# Mutating an antibody Fv against an alphaproteobacterial lysozyme

The target is a lysozyme from Alphaproteobacteria: MVSLACIELVKKFEGCRLESYRCPANVPTVGWGHTGREVHDGLEISQAQADAWLMEDLLEAEKDVRFLVGKHPVSENQMSALTSFQFNTGKLAGSTLLRKVCEGDFDGASNEFSRWVHASGKVLPGLVRRRAAEAELFESEDV

The starting Fv, numbered sequentially along each chain, is: VH: EVQLVESGGGLVQPGGSLRLSCAASGFTFSFLLFSWVRQAPGKGLEWVSVIDQSGESYYADSVKGRFTISRHNSKNTLYLQMNSLRAEDTAVYYCARDTTSRYVWGQGTTVTVSS VL: DIVMTQSPSFLSASVGDRVTITCRASQGIRKNLAWYQQKPGKAPKLLIYAADSLQSGVPSRFSGSGSGTEFTLTISSLQPEDFATYYCQQTKQSRSRTFGQGTKLEIK

This is the structural model for those sequences.
């Protein structure tokens, strides 16, 4: 089950639109950045549908993270941060970030998030903020 | 420099078994994911199986229950155990290293399943 | 599994032509797409990763674009050595990285 912390983190950095639109790549898009054959021009959805599709997308990312982490222990907050990272980048497999998680080097792992701030060769300030939020969640303790 | 070398291909009868190996060098094997991808004669690439650094694995539906991927980290070797082979399993089998969604490929080994 | 569909399956073009190959995903994959080139008897070679990032050592006439469900590989000026089969691959799922069926490009 995807945590509330993960959902709220992703929502902070993804915009939500309840009427479909075309992204800069001219792809029909709706909700929290959801795409797929069910999304067509003129589609309107409820907030509940937008959130349901986000939940499905995050569950898929979490399945990948659980596969990649395997039996190595991570906290719920660490799982949430890694799930947000995987959802956004798709690059956890084979990364130094994952290696350090599996070695139990959580301080080193936390520092790895800040390396993932490029799109098309350029540093994006939005990604800098997003990686920092993920690192903060990764470092945080449950209350 | 990264090298992946497949071996163990050959001719086998339907219902038979075969074990493929992939010897890796030039990188740290134990922290990476590996896949098998096959290509039947005149056909496209078909993803077959993946194993992660922890030994967890996934399989394409077409081979699930018949094929087993495994790894031996200290030998830098990936394996594919193929059981209950069928004619449709005839293909060139590639091993691939997966680093952050980028595959590096071996040269392939040929498996022919024929009576 | 995410199904990847390429079009066209077969393409014939002349040296110097601009060539476009498309790839469609059955569900949104953001920019998690790679393009591979395969010549007869050889292993595939990575051209483009992350939908639009050129792999080191690949000629600049190759470019990629797209996001979500629709992606394009473009060769701006076709060369004789570009005769090959081209595959897209979704990289959204680490546990299943499926391929398109391929596009065979022949030089007239």
């Amino acid at each position: 089950m995807v945590s509330l912390a993960c959902i709220e983190l992703v929502k902070k950095f993804e915009g939500c639109r309840l009427e479909s639109y075309r992204c800069p790549a001219n792809v029909p898009t709706v909700g929290w950045g959801h795409t797929g054959r069910e999304v067509h021009d003129g589609l309107e959805i409820s907030q509940a549908q937008a959130d349901a599709w986000l939940m499905e997308d995050l569950l898929e990312a979490e399945k990948d993270v659980r596969f990649l982490v395997g039996k190595h222990p991570v906290s719920e907050n660490q799982m949430s941060a890694l799930t947000s990272f995987q959802f956004n980048t798709g690059k956890l497999a084979g990364s130094t970030l994952l290696r350090k998680v599996c070695e139990g080097d959580f301080d080193g792992a936390s520092n790895e998030f800040s390396r993932w701030v490029h799109a098309s060769g350029k540093v994006l300030p939005g990604l800098v903020r997003r990686r920092a939020a993920e690192a903060e969640l990764f470092e945080s303790e449950d209350v | 420099e990264v090298q992946l070398v497949e071996s163990g291909g050959g001719l086998v009868q339907p219902g038979g078994s075969l074990r493929l190996s992939c010897a890796a060098s030039g990188f740290t094997f134990s922290f990476l994911l590996f896949s098998w991808v096959r290509q039947a004669p005149g056909k496209g690439l078909e993803w077959v199986s993946v194993i992660d650094q922890s030994g967890e694995s996934y399989y394409a539906d077409s081979v699930k229950g018949r094929f087993t991927i495994s790894r031996h980290n200290s030998k830098n070797t990936l394996y594919l155990q193929m059981n209950s082979l069928r004619a449709e399993d005839t293909a060139v089998y590639y091993c691939a290293r997966d680093t952050t969604s980028r595959y590096v490929w071996g040269q392939g080994t040929t498996v022919t399943v024929s009576s | 599994d995410i199904v990847m569909t390429q079009s066209p399956s077969f393409l014939s073009a002349s040296v110097g032509d601009r060539v476009t190959i498309t790839c469609r995903a059955s569900q949104g994959i953001r920019k998690n797409l790679a393009w591979y080139q395969q010549k007869p008897g050889k292993a595939p070679k990575l051209l483009i990763y992350a939908a639009d990032s050129l792999q080191s050592g690949v000629p600049s006439r190759f470019s990629g674009s797209g996001s979500g469900t629709e992606f394009t590989l473009t060769i701006s000026s076709l060369q004789p050595e570009d005769f090959a089969t081209y595959y897209c691959q979704q990289t959204k799922q680490s546990r299943s990285r499926t391929f398109g069926q391929g596009t065979k490009l022949e030089i007239k």

All structures and outcomes here come from modelling, and none has been checked by experiment.

## CDR-H3 and the light-chain loops

The mutant combining VH T100H, VL R30L and VL S94L looks, in prediction, like a far worse binder than the baseline, which is the starting design. In that design, VH T100 rests against target K91, S95 and W116 and shares a backbone hydrogen bond with A93. VL R30 forms a salt bridge with target E14, and VL S94 hydrogen-bonds to target D64 and Q86. Leucine cannot replace polar side-chain bonds, and histidine is bulkier than threonine. However, the mutant cannot be placed reliably on the target, and the loss cannot be assigned to any one mutation.

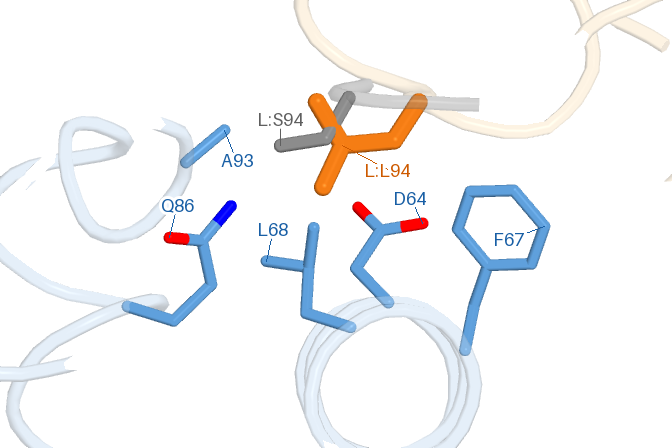
VL S94L beside target D64, F67, L68, Q86 and A93, with the old side chain gray, the new one orange and the target blue. Throughout, dashed lines are the polar contacts of just the one model drawn; some don't hold up in repeat predictions, and the text doesn't count them.

With VH T100R alone, the predicted complex seems far more loosely bound, and again no dependable binding geometry emerges. Threonine is compact enough to let the loop backbone approach target A93. A long, positive arginine probably does not fit there, particularly next to target K91. The baseline stays.

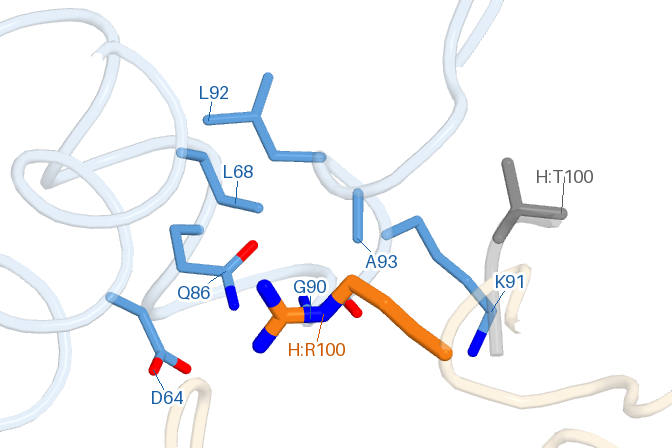
VH T100R, laid onto the baseline pose, with target G90, K91, L92 and A93 among the residues drawn.

Where VH S101D is made, predicted affinity is roughly preserved. The serine's hydrogen bond to the backbone of target G90 gives way to a salt bridge with K91, and VL N32 and VL K92 gain hydrogen bonds to the target. Meanwhile, VH T100 loses touch with target S95 and W116 and changes how it bonds to A93. Gains and losses may cancel, and the mutation is not kept.

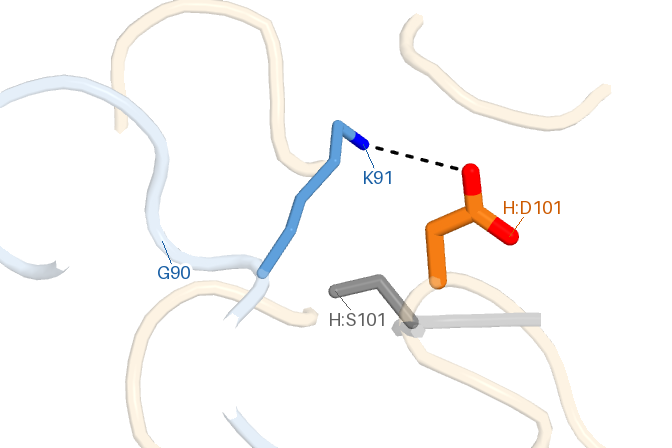
VH S101D beside target G90 and K91.

Evaluated together, VH T28D, VH Y103F and VL K92R are predicted to bind far more strongly than the baseline. Neither VH position makes steady contact with the target before or after. VL K92, in CDR-L3, only brushes target D57, D64 and Q86, whereas the arginine hydrogen-bonds to the backbone of F87. VL N32 also gains a bond to the backbone of target T89, though the contacts from VH T100 to K91 and from VL S94 to Q86 disappear. Arginine's broad guanidinium group suits a backbone carbonyl, but no mutant isolates its contribution. All three mutations enter the baseline.

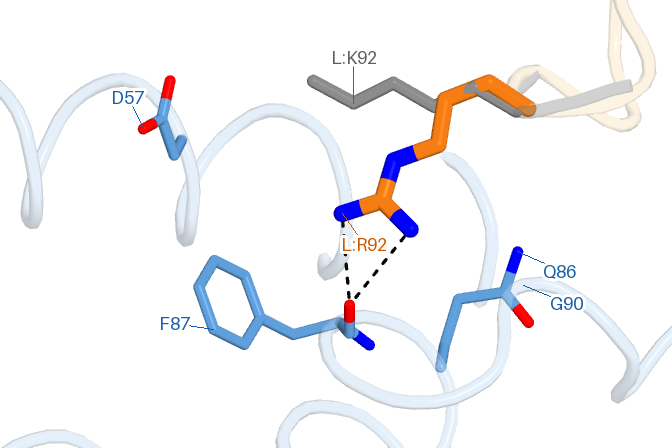
VL K92R with target D57, Q86, F87 and G90.

For VH S101D on this new baseline, the predicted strength of binding grows. Here the serine only grazes target G90, while the aspartate lies against K91 and forms a salt bridge with it. VH S54 gains a hydrogen bond to target H72 and VL R30 gains one to the backbone of F87, although VH T100 loses its backbone bond with A93. The same mutation may pay off now because the serine has less to give up and VH T100 retains its packing. It is carried forward.

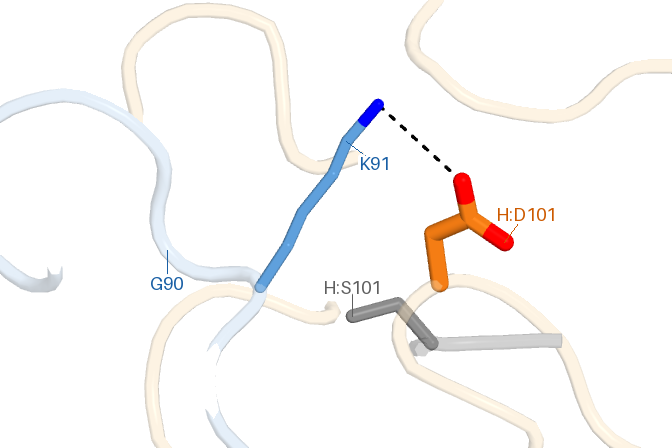
VH S101D on the updated baseline, with target G90 and K91.

The thing to know about VL R30K is that it leaves the predicted interaction about as strong as before. The arginine in CDR-L1 pairs with target E14 and both touches and hydrogen-bonds to F87, while the lysine merely rests against N88. The contacts do not explain why so little changes, though keeping the positive charge may matter. The baseline retains arginine.

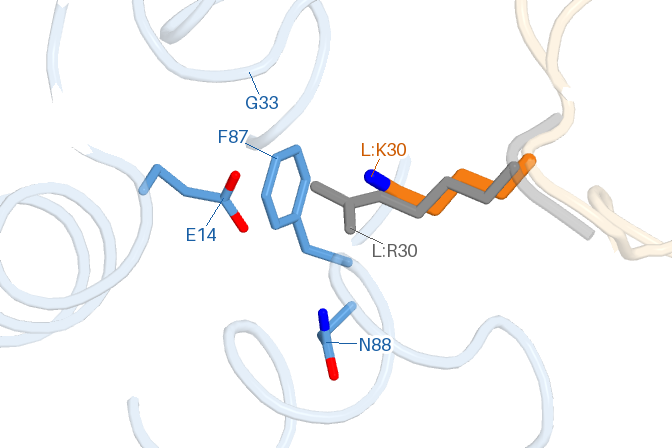
VL R30K with target E14, G33, F87 and N88.

The VL R95N mutant is predicted to be a far worse binder than the baseline. This CDR-L3 arginine forms salt bridges with target E60 and D64 and lies along K63 and F67, despite sharing the charge of K63. Asparagine is short and neutral, and the mutant has no trustworthy modelled position on the target. The acidic face of this helix probably needs a long, positive partner, so the arginine stays.

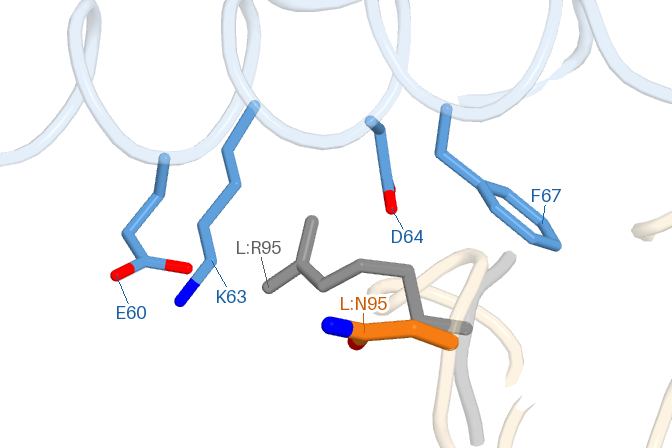
VL R95N, laid onto the baseline pose, with target E60, K63, D64 and F67.

## CDR-H1 and CDR-L3

With VH F31Y, the modelled complex seems about as tightly bound. Phenylalanine lies against target R99 and E103, while tyrosine keeps only R99, and its hydroxyl finds no bonding partner on the target. VH T100 recovers its backbone bond with target A93 as VH S54 loses its bond to H72. The mutation is not adopted.

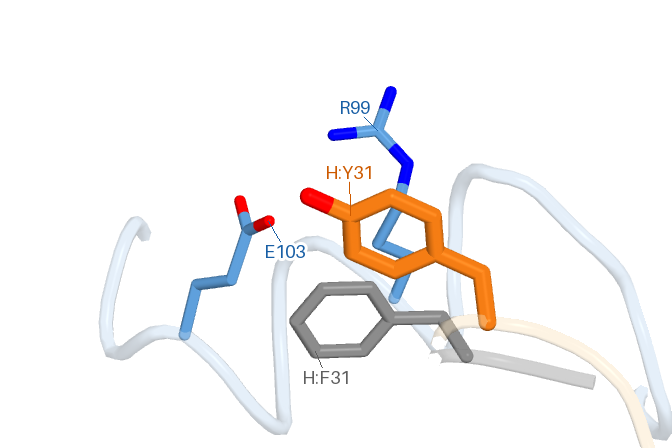
VH F31Y with target R99 and E103.

Where VL R97G is made, predicted affinity slips. The arginine has only marginal contact with target A93, and glycine has no steady contact at all. VL R30 and VL S94 gain some packing, but VH D101 no longer lies against target K91. Direct contacts explain little here; the arginine may support the neighbouring loops, or glycine may make CDR-L3 too flexible. The baseline is unchanged.

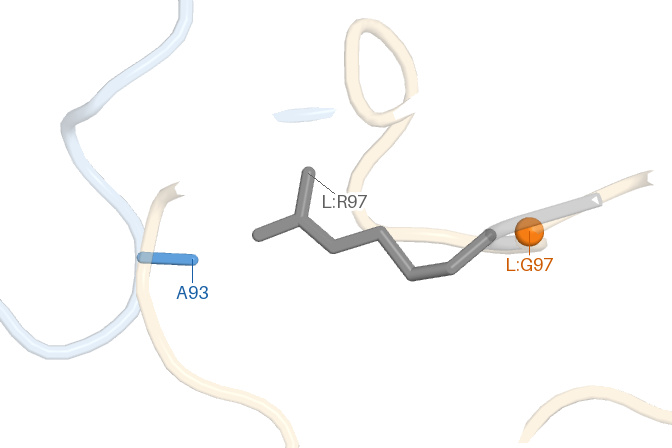
VL R97G near target A93.

On evaluation, VL S94I is expected to bind far more weakly than the baseline. Serine sits against target F67 and L68, with its backbone hydrogen-bonded to D64. Isoleucine keeps all of this and adds packing against D64 and A93. The extra contact may really be crowding, with a branched, nonpolar group pressed beside a carboxylate. Serine stays.

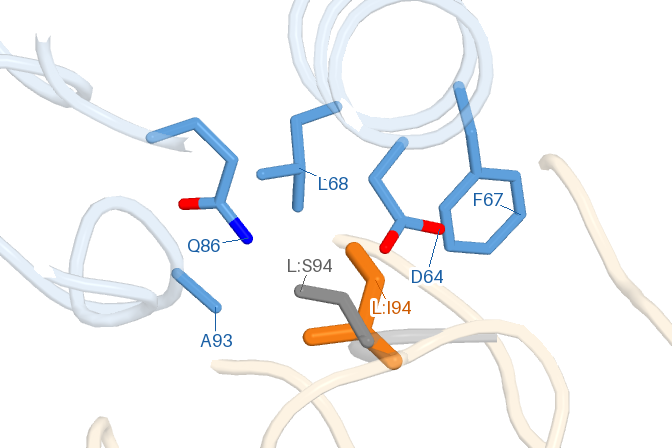
VL S94I with target D64, F67, L68, Q86 and A93.

For the VH L32W mutant, the predicted strength of binding persists. Leucine scarcely reaches target G94, whereas the larger tryptophan settles against it. VL R30 gains contact with target N88, but VH L33 loses A93 and VH S54 loses its bond to H72. The ring seems to be accommodated without net benefit, and it is not kept.

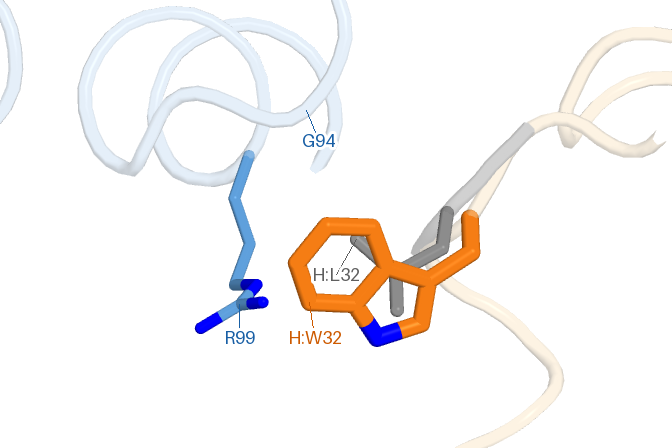
VH L32W with target G94 and R99.

The main point about VL Q93Y is that it leaves the predicted strength of the interaction essentially alone. Glutamine skims target E60 and D64, and tyrosine lies against both. VL R92 and VL S94 gain hydrogen bonds to target Q86 and D64, respectively, while VH L33, VH S54 and VL S94 lose contacts with A93, H72 and F67. Covering acidic residues with a ring may offer little, and the baseline keeps glutamine.

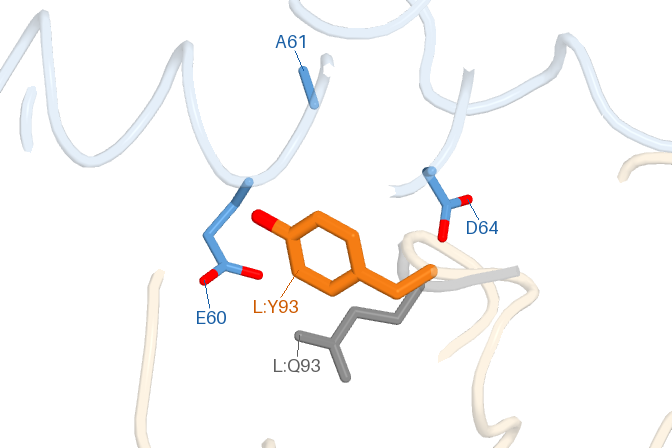
VL Q93Y with target E60, A61 and D64.

## CDR-L1 and the base of CDR-H3

The VL G28T mutant looks like a worse binder than the baseline in the prediction. Glycine lightly touches target T35 and G36, and threonine adds a hydrogen bond to T35. VL N32 gains contact with target G90, but VL R30 loses its bond to the backbone of F87. Glycine may permit a loop shape that a β-branched residue resists, at a cost the new bond cannot repay. Glycine stays.

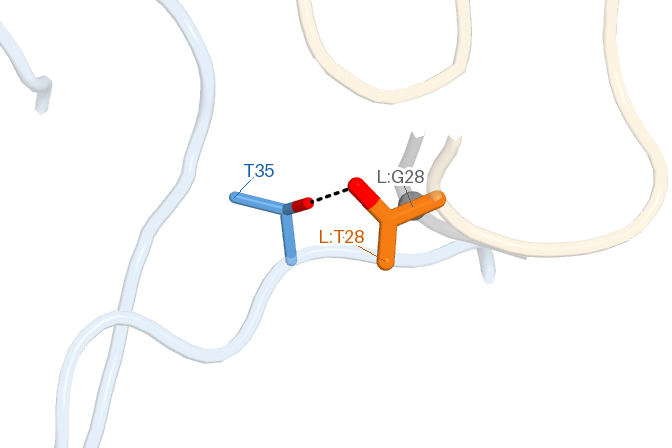
VL G28T beside target T35.

With VH D98L, the predicted complex seems more tightly bound. The aspartate has no steady target contact, and leucine only just reaches target G94. The larger changes lie elsewhere: VH F31 gains target C102, VH S54 trades its bond to H72 for packing and a hydrogen bond to the backbone of K71, and VH L33 loses L68 and A93. The benefit is probably indirect, perhaps from removing a poorly satisfied charge and resettling the VH loops. This mutant becomes the baseline.

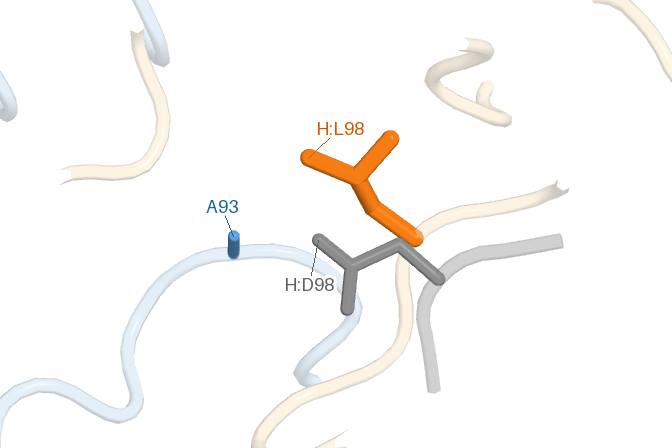
VH D98L near target A93.

## CDR-H2, CDR-H1 and CDR-L3

Where VH S54N, VL S94D and VL R95G are made together, predicted affinity falls steeply, and the model cannot settle on a bound arrangement. In the baseline, VH S54 lies against target G70 and K71, VL S94 hydrogen-bonds to D64, and VL R95 pairs with E60 and D64. The mutant removes that positive charge and puts a negative one beside target D64. Losing the arginine could be enough, as VL R95N suggests, but the effects cannot be separated. None is kept.

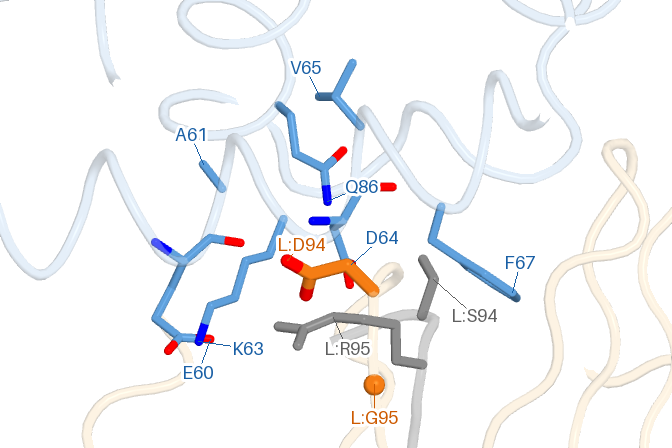
VL R95G and VL S94D, laid onto the baseline pose, with target E60, K63, D64 and F67 among the residues drawn.

Evaluated next, VH F31L is predicted to bind about as strongly as the baseline. Phenylalanine touches target R99, C102 and E103, and the smaller leucine gives up only C102. Together with the tyrosine mutant, this suggests that a sizeable, mostly nonpolar side chain suffices. The baseline keeps phenylalanine.

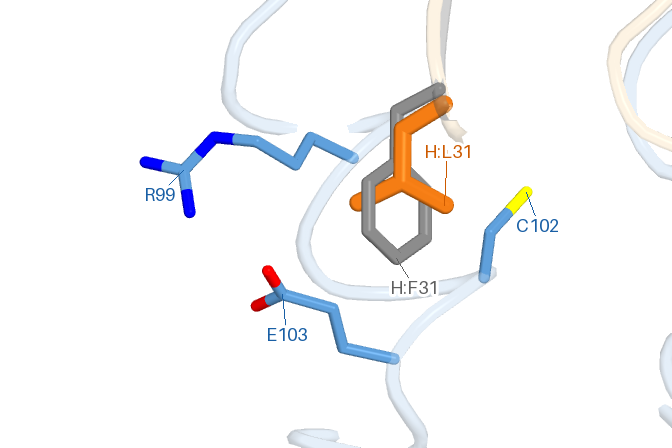
VH F31L with target R99, C102 and E103.

For the VL S94F mutant, the predicted strength of binding shrinks sharply. The ring presses against target D64, F67, L68 and A93, but the serine's hydrogen bonds to D64 are gone. Despite some new contacts elsewhere, VH V50 and VH D52 lose target F67, and VH F31 loses C102. As with isoleucine, the site appears too tight for a bulky, nonpolar group, and the mutation is dropped.

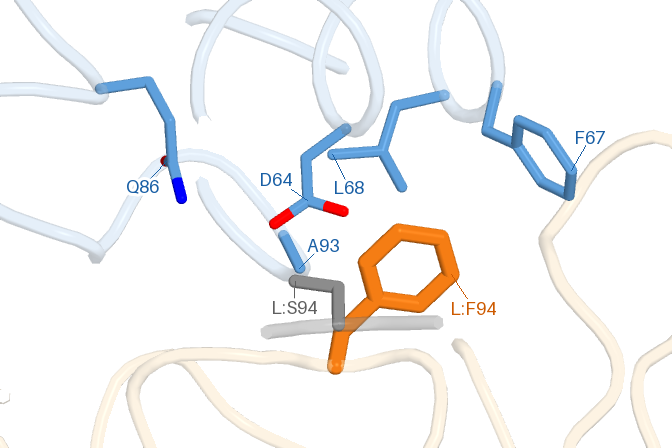
VL S94F with target D64, F67, L68, Q86 and A93.

## What this lysozyme wants from a binder

The best design carries VH T28D, D98L, S101D and Y103F with VL K92R, and is predicted to bind far more strongly than the start, with a confidently modelled interface.

Its sequence is: VH: EVQLVESGGGLVQPGGSLRLSCAASGFDFSFLLFSWVRQAPGKGLEWVSVIDQSGESYYADSVKGRFTISRHNSKNTLYLQMNSLRAEDTAVYYCARLTTDRFVWGQGTTVTVSS VL: DIVMTQSPSFLSASVGDRVTITCRASQGIRKNLAWYQQKPGKAPKLLIYAADSLQSGVPSRFSGSGSGTEFTLTISSLQPEDFATYYCQQTRQSRSRTFGQGTKLEIK

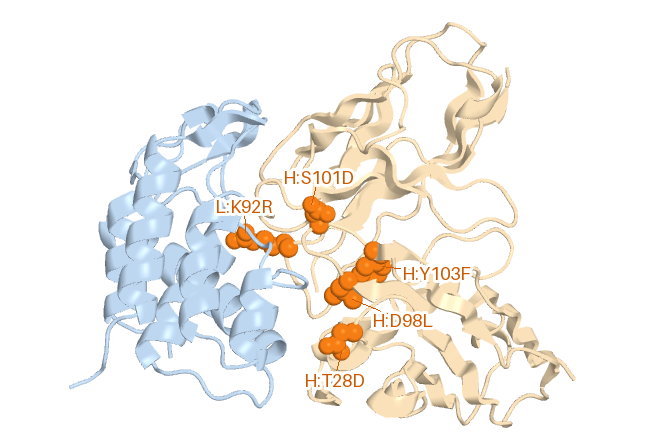
The final complex, with the target pale blue, the binder pale orange and side chains that differ from the start as orange spheres.

The predictions favor a binder that grips the helix bearing target E60, D64, F67 and L68. They call for a long, positive side chain at VL 95 and a small, polar one at VL 94. VH L33, V50, D52, E56 and Y58 surround target F67, though none was varied. At target K91, A93, S95 and W116, they favor the compact threonine at VH 100.

Around this core, the predictions favor leucine over aspartate at VH 98, glycine at VL 28 and arginine at VL 97. VL R92 reaches the backbone of target F87, but its benefit is established only alongside VH T28D and Y103F. Aspartate at VH 101 helps in one background, and its salt bridge to target K91 is not a steady feature of the final model. VH 31, VH 32, VL 30 and VL 93 tolerate the single substitutions tried without clear gain.

The changes to avoid, on these predictions, are bulk at VL 94, arginine at VH 100 and loss of the arginine at VL 95. An added contact is no guarantee of improvement, so each mutation is best judged by what also happens to the neighbouring loops.